# Editing a helical minibinder against RadC

The binder covers a mostly helical surface of the DNA repair protein RadC from Eubacteriales, where hydrophobic side chains lie among charged ones. The target sequence may represent just one domain of the protein. The binder has 63 residues, with two helices facing this surface and an acidic tail. All structures and binding outcomes described here are computed, not measured.

Target sequence: MKVKDMENLERPREKMMFFGPKYLSDKELVAIILKSGTREKDVMMLSEEVTSHKNGGMKWLGSASVEELMKIQGLGCAKASVIVAAIELGRRVTVTKTVAHGNIQGLKQVIEIFMARLSKMKKEVFNIVMLDAKGNIIGIDEVSVGDLTSSIVHPRETFYSAVKKSASSIICVHNHPSGDPTPSDEDIDTTKKLAKAGKILGINLLDHVVIGDGKYFSMKEKGII

Starting binder: MSEEEQILEILLMILRVLFRKFLRRVAEGGGTIEEDWNIFIRNLRIALRIFFDDDDDDDDDDD

Structure prediction before any mutation:
Amino acid sequence: MKVKDMENLERPREKMMFFGPKYLSDKELVAIILKSGTREKDVMMLSEEVTSHKNGGMKWLGSASVEELMKIQGLGCAKASVIVAAIELGRRVTVTKTVAHGNIQGLKQVIEIFMARLSKMKKEVFNIVMLDAKGNIIGIDEVSVGDLTSSIVHPRETFYSAVKKSASSIICVHNHPSGDPTPSDEDIDTTKKLAKAGKILGINLLDHVVIGDGKYFSMKEKGII
Amino acid sequence: MSEEEQILEILLMILRVLFRKFLRRVAEGGGTIEEDWNIFIRNLRIALRIFFDDDDDDDDDDD
């Protein structure tokens, strides 16, 4: 390693190569993604504007559209699209990694996945996580996408995929767009009905988790099932 | 996938699970075949209500 290389270790790409991605700040990561700045803004200035707390910082960035990003001076369609594509790819890799590693899949890992995917959704989305006898995730299925008053979660529809994949157990997950994960009476009644249905099929309902904005509610932790 | 296919898959799974339980009870010999059959039929009725009857709010407990 040359003395000149040590002077360049503050540059994001060099820092990535030498120390790995965990040593980079959020704006340094965005700088690598953007590659270059513009005539008026260097790449670090542009990256700071993308990651700043103006609209919630990194939380806003996680759900920002191409059009929203283009409102930042210096971000055209190309740069904004690269950012959105990188975030979407990261989301997909996270889901794939969890499925591939599935043998130590605790409730916390399920919550992390679905908090990232669902906490900002504007509609209720009901998912099942299907597990084999060893507790490995063998699939995730979206059972329904409803309006705000949707209560159409039926045992037949919920368990259909689990039956086809020969799942040993499932975890149910849905979100409240309000951000409040407190279950309704209908959520609780549905959970009890699904648990009963699962016992009949020999496909246990291990938990039902409601995702809010940075919070969750576990039916199992609260003794409802 | 059609609703008819979904119904058939769930029905076949219910029958498979419950009939295997029936056969296991018969092999273990704890009751008569008629008693084991009545347990199978009761469980089948409960399962059909849960999976195919959307508006059943009565007490499902028969004890």

One stretch of the target presents Pro155, Arg156, Phe159, Tyr160, Val163 and Lys164, and another presents Lys196, Ala197, Ile200 and Leu201. In the starting model, the binder's first helix runs from Arg156 and Tyr160 toward Leu201. Its second helix sets Ala47, Ile50 and Phe51 against the nonpolar patch spanning both stretches. Each variant is made from the best design so far and compared with it.

## Gln6Arg and Leu12Arg

With Gln6Arg and Leu12Arg, predicted binding is essentially unchanged. In the first helix, Gln6 lies against the target's Arg156, Glu157 and Tyr160. Arginine keeps the tyrosine contact and forms a salt bridge with Glu157, while position 12 makes no lasting contact as either residue. Elsewhere, the binder's Glu9 reaches Lys164, but its Ile10 leaves Arg156 and its Phe51 leaves Phe159. Gains and losses may cancel, and neither edit is kept.

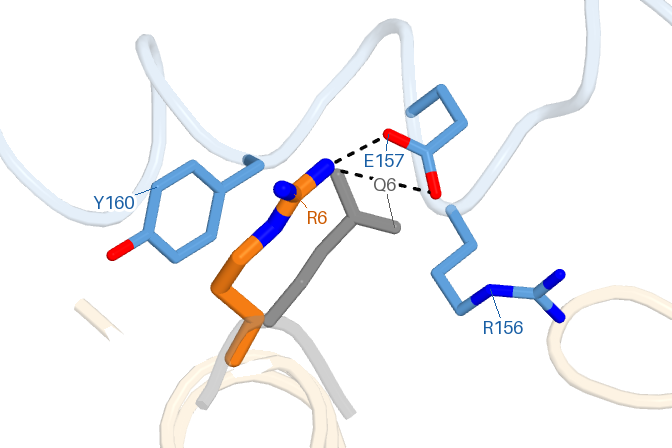
Gln6Arg with the target's Arg156, Glu157 and Tyr160, showing the old side chain in gray, the new one in orange and target residues in blue. Dashes in these pictures mark polar contacts in a single prediction; the text goes by what most predictions agree on, which may be fewer bonds.

## Glu3Gln and Met13Gln

Glu3Gln and Met13Gln, both in the first helix, leave predicted binding about the same. Removing the charge at position 3 reduces a salt bridge with the target's Arg156 to a glancing contact. Gln13, similar in size to methionine, still meets Val163 and Leu201 and adds a hydrogen bond to the Leu201 backbone. That bond could offset the lost charge pair, or both could matter little. The starting design stays.

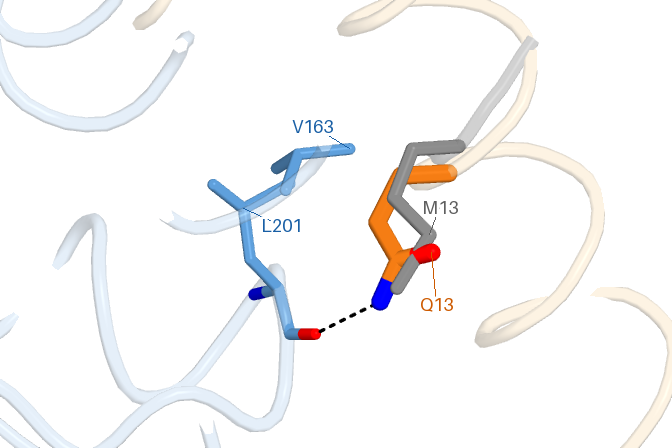
Met13Gln beside the target's Val163 and Leu201.

## Gln6Met and Phe51Ile

Together, Gln6Met and Phe51Ile are predicted to impair binding. The variant cannot be placed reliably, so only the old contacts offer clues. Phe51 nestles among the target's Pro155, Phe159, Ala197, Ile200 and Leu201 and makes a backbone hydrogen bond with Arg156. A shorter, branched isoleucine may fill this space poorly, although the loss of the polar Gln6 could also contribute. Both edits are dropped.

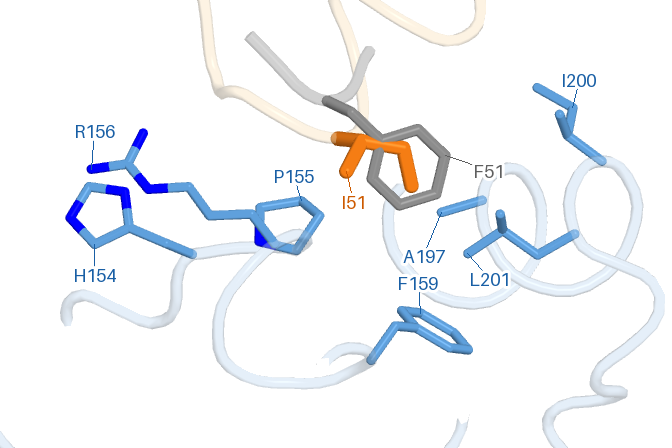
Phe51Ile among the target's His154, Pro155, Arg156, Phe159, Ala197, Ile200 and Leu201.

## Met13Phe and Phe51His

The combination of Met13Phe and Phe51His is expected to reduce affinity, and again the binder's placement is uncertain. Histidine keeps a ring at position 51 but brings polar atoms into a largely hydrophobic site. Phenylalanine at 13 is bulkier and stiffer than the methionine that fits against the target's Val163 and Leu201. Either could be responsible, and neither is retained.

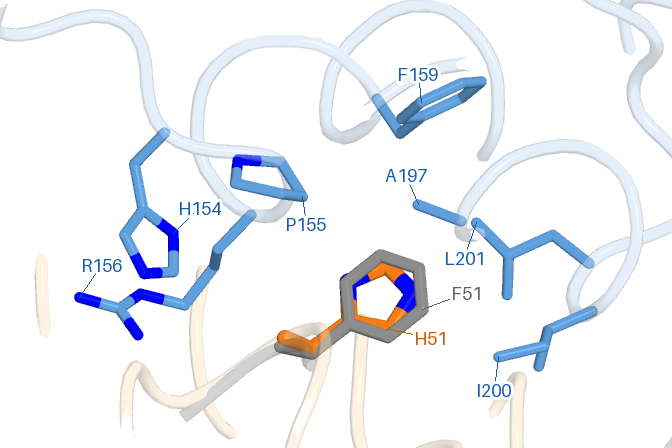
Phe51His, with the variant overlaid on the earlier design's pose, near the target's His154, Pro155, Arg156, Phe159, Ala197, Ile200 and Leu201.

## Ile14Val

Predicted binding is about unchanged by Ile14Val. This first-helix residue only grazes the target's Leu201 before and after, so losing a methyl group probably costs little. The binder's Glu9 gains contact with Lys164 while its Phe51 loses Phe159. Isoleucine stays.

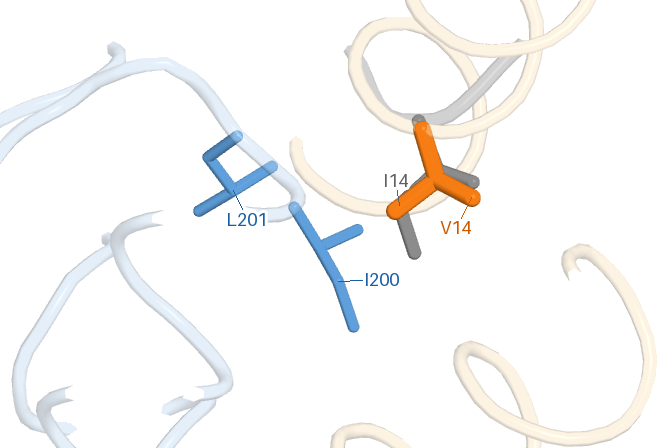
Ile14Val near the target's Ile200 and Leu201.

## Gln6Arg

On its own, Gln6Arg has no clear effect on predicted binding. This model gives no dependable position for the binder, so it cannot confirm the salt bridge to the target's Glu157 seen earlier. The starting design remains the best so far.

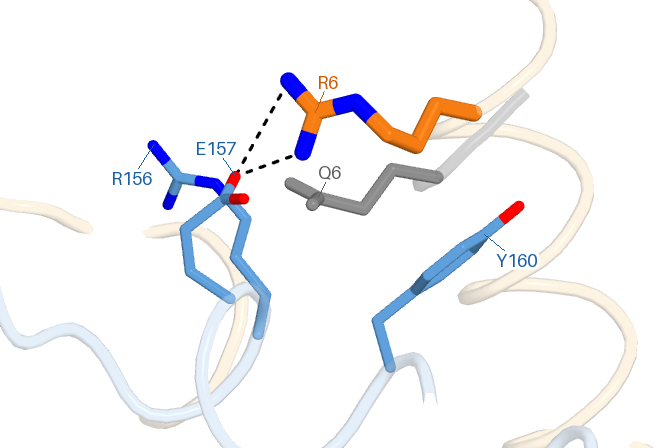
Gln6Arg beside the target's Arg156, Glu157 and Tyr160.

## Glu5Thr and Ala47Lys

Glu5Thr with Ala47Lys is predicted to diminish binding, and the new contacts cannot be trusted. Glu5 only skims the target's Tyr160, whereas Ala47 in the second helix rests on Ile200. Lysine would put a positive charge against that hydrophobic residue and near the target's Lys196. This is a plausible cause, but threonine also suits helices less well than glutamate. The pair is discarded.

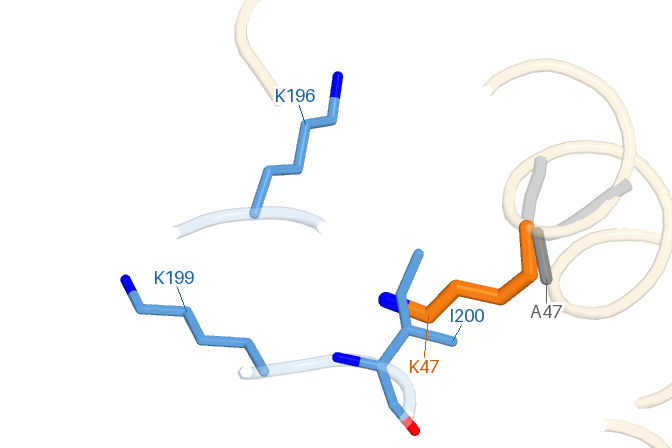
Ala47Lys, with the variant superimposed on the earlier design's pose, near the target's Lys196, Lys199 and Ile200.

## Glu3Gln and Glu5Asn

Glu3Gln and Glu5Asn leave the expected affinity roughly where it was. Position 3 loses its salt bridge to the target's Arg156, and position 5 remains at the fringe of Tyr160. The binder's Glu9 picks up Lys164, and its Ile10 lets go of Arg156. The Glu3 bridge again appears dispensable, perhaps because charge pairs exposed to water contribute little. Neither edit is adopted.

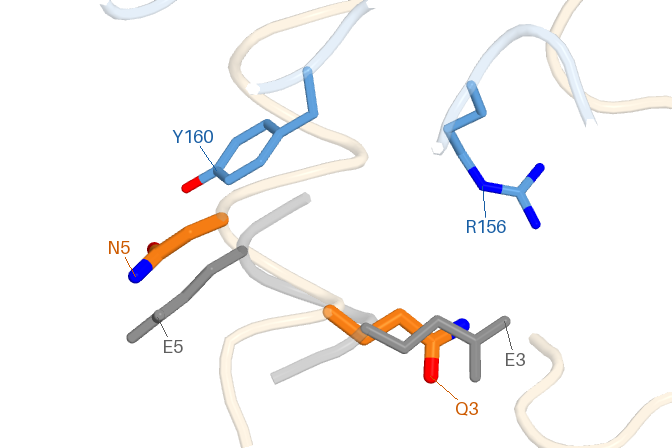
Glu3Gln and Glu5Asn with the target's Arg156 and Tyr160.

## Ile7Lys

Ile7Lys is predicted to boost binding. In the first helix, isoleucine hardly reaches the target's Arg156, while the longer lysine lies against it. This brings two positive charges close together, so the local contacts do not readily explain the gain. Contact along the lysine's hydrocarbon stem may help, as may a new salt bridge between the binder's Glu9 and the target's Lys164. This variant becomes the best design so far.

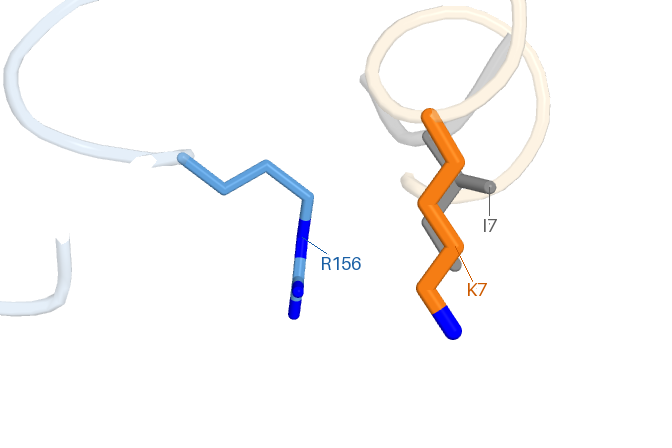
Ile7Lys next to the target's Arg156.

## Val17Ile and Asn43Gln

With Val17Ile and Asn43Gln, predicted binding is reduced, and no reliable arrangement of the complex emerges. Each edit adds one carbon. Val17 in the first helix already touches the target's Leu201, so isoleucine might crowd it. Asn43 in the second helix has no consistent target contact at this stage. The cause remains unsettled, and both edits are set aside.

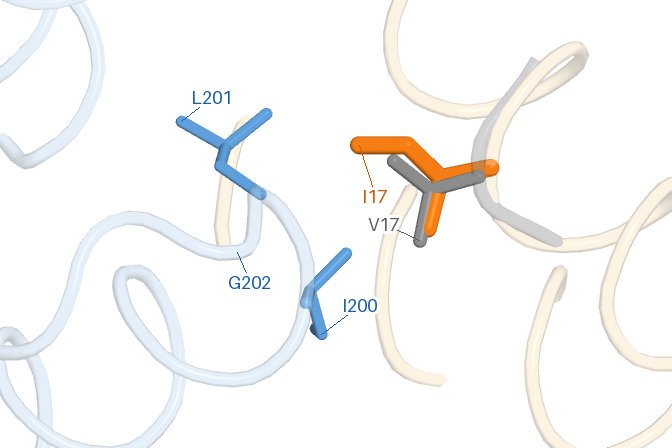
Val17Ile beside the target's Ile200, Leu201 and Gly202.

## Ile10Leu and Ala47Leu

Ile10Leu and Ala47Leu together are expected to enhance affinity greatly. In the best design so far, Ile10 contacts the target's Val163, and leucine extends this to Arg156 and Tyr160. On the second helix, Ala47 meets only Ile200, whereas leucine also covers Ala197 and Leu201.

The binder shifts as well. Its Met13 trades Leu201 for Tyr160 and Lys164, its Asn43 reaches Ile200, its Met1 leaves Tyr160, and its Phe51 leaves Ile200. Fuller coverage of the hydrophobic surface is the likely explanation, though neither leucine can be credited alone. Both are carried forward alongside Lys7.

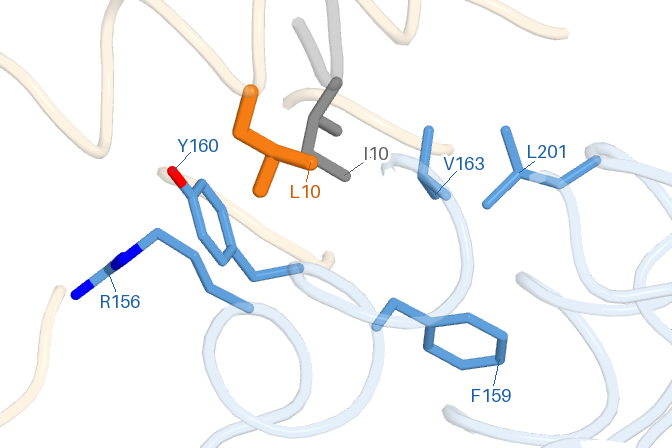
Ile10Leu among the target's Arg156, Phe159, Tyr160, Val163 and Leu201.

## Gln6Arg and Lys21Gln

The modelled interface improves with Gln6Arg and Lys21Gln, both in the first helix. In the shifted pose, Gln6 only brushes the target's Tyr160, and arginine settles against it. Lys21 hovers at the edge of Ile200, Leu201 and Gly202, while glutamine hydrogen-bonds to the Ile200 backbone, a natural partner for an amide. Gln6Arg made little difference earlier, but the surroundings have changed, so the gain cannot be assigned to Gln21 alone. Both edits join the best design so far.

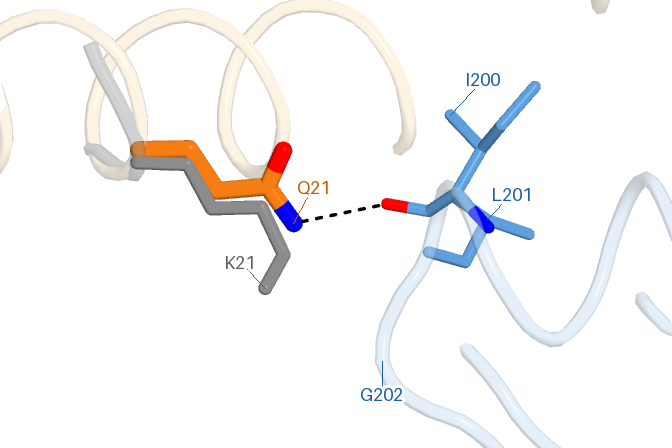
Lys21Gln beside the target's Ile200, Leu201 and Gly202.

## Ile14Val and Asp60Leu

Ile14Val with Asp60Leu makes little difference to predicted binding. Ile14 now rests against the target's Leu201, and valine loosens that contact. In the tail, Asp60 no longer holds the salt bridge to Lys196 that it made in the starting model, and leucine finds no stable partner either. The edits are not kept.

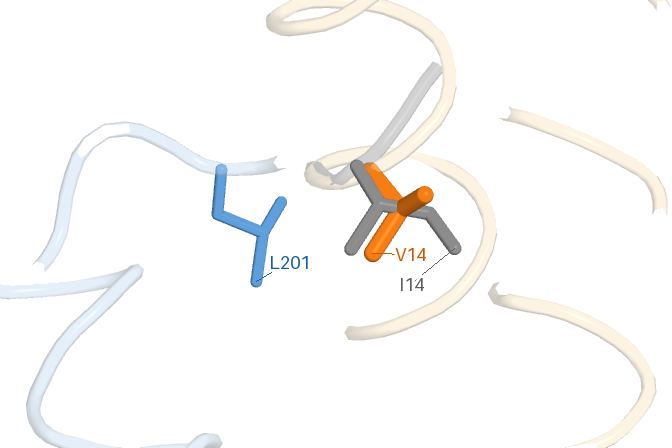
Ile14Val next to the target's Leu201.

## Glu9Ile and Ile14Trp

The modelled interface deteriorates sharply with Glu9Ile and Ile14Trp. Glu9 lies against the target's Tyr160, hydrogen-bonds to it and forms a salt bridge with Lys164. Isoleucine keeps none of this. Trp14 retains Leu201 and reaches Arg156, while the binder's Lys7 loses its contact with that arginine. Lost polar interactions, crowding by the large ring, or both could explain the result. The variant is dropped.

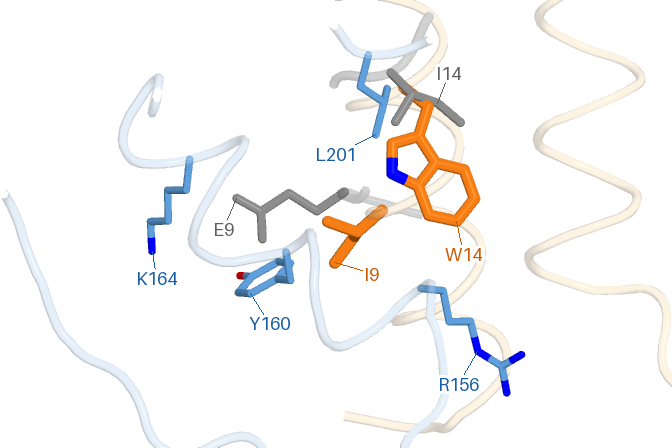
Ile14Trp and Glu9Ile with the target's Arg156, Tyr160, Lys164 and Leu201.

## Arg6Trp and Lys7Trp

Arg6Trp and Lys7Trp are predicted to impair binding severely. Trp6 adds the target's Arg156 and Glu157 to the existing Tyr160 contact, and Trp7 lies against Arg156 without the like charge. However, the binder's Glu3 loses its salt bridge and its Ile14 leaves Leu201. Earlier variants tolerate losing that bridge or loosening that contact, so these changes explain the drop poorly. Two rigid rings may simply suit this charged edge less well than flexible side chains. Arg6 and Lys7 stay.

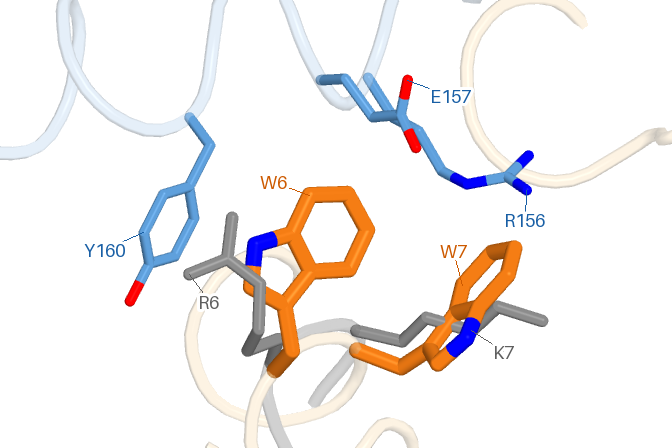
Arg6Trp and Lys7Trp against the target's Arg156, Glu157 and Tyr160.

## Glu9Asp and Ile14Val

Predicted binding holds steady with Glu9Asp and Ile14Val. The shorter aspartate loses the salt bridge to the target's Lys164 but keeps its contact and hydrogen bond with Tyr160. Valine again draws back from Leu201. The Lys164 bridge therefore seems optional here, and the tyrosine interaction may be the more useful role of position 9. Neither edit is taken up.

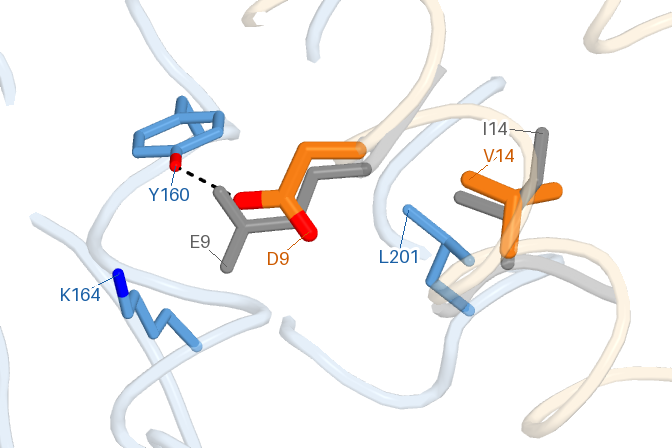
Glu9Asp and Ile14Val with the target's Tyr160, Lys164 and Leu201.

## Asp60Leu

Asp60Leu alone leaves predicted binding about unchanged. Neither side chain engages the target consistently, which suggests that this tail position lies outside the working interface. Aspartate is retained.

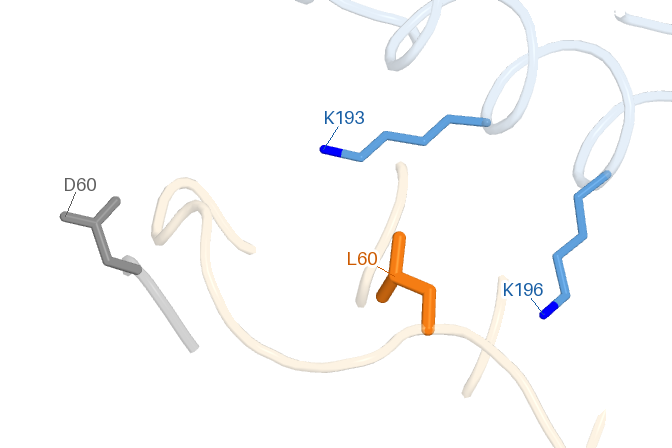
Asp60Leu, with the old binder overlaid on the new pose, near the target's Lys193 and Lys196.

## The resulting design

The best design overall carries Gln6Arg, Ile7Lys, Ile10Leu, Lys21Gln and Ala47Leu. It is predicted to bind far better than the starting design, and its interface is modelled with confidence.

Final binder: MSEEERKLELLLMILRVLFRQFLRRVAEGGGTIEEDWNIFIRNLRILLRIFFDDDDDDDDDDD

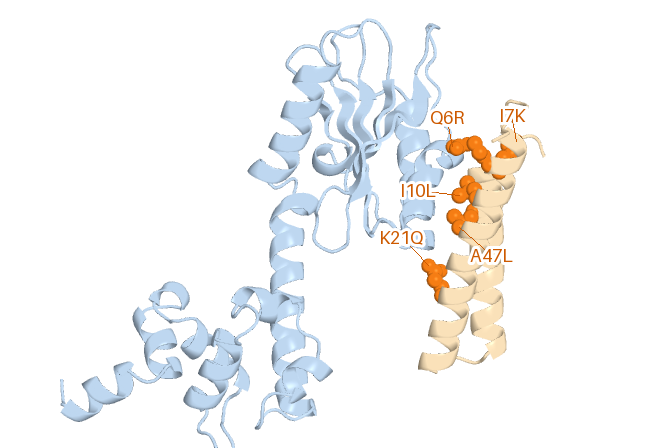
The whole final complex, with the target in pale blue, the binder in pale orange and side chains that differ from the start as orange spheres.

## What this target wants from a binder

The predictions favor close hydrophobic coverage by both helices. The largest gain comes from the binder's Leu10 and Leu47 together, the first against the target's Arg156, Tyr160 and Val163 and the second against Ala197, Ile200 and Leu201. The binder's Phe51 occupies the patch around Pro155 and Phe159, supported by Ile46, Ile50 and Phe52. Along the first helix, modest side chains suit the remaining surface: methionine at 13, isoleucine or valine at 14, and valine at 17.

At the rim, the predictions favor polar side chains in the binder: an acid at 9 that can hydrogen-bond to the target's Tyr160, long, flexible residues at 6 and 7, and glutamine at 21 for the Ile200 backbone. The individual salt bridges from positions 3, 9 and 60 appear to matter less.

The predictions argue against replacing the binder's Phe51 with isoleucine or histidine, placing lysine at 47, putting isoleucine at 9 or 17, and introducing bulky rings at 6, 7, 13 or 14. Each of these warnings comes from a pair of edits, so it is firmer for the combination than for either residue alone.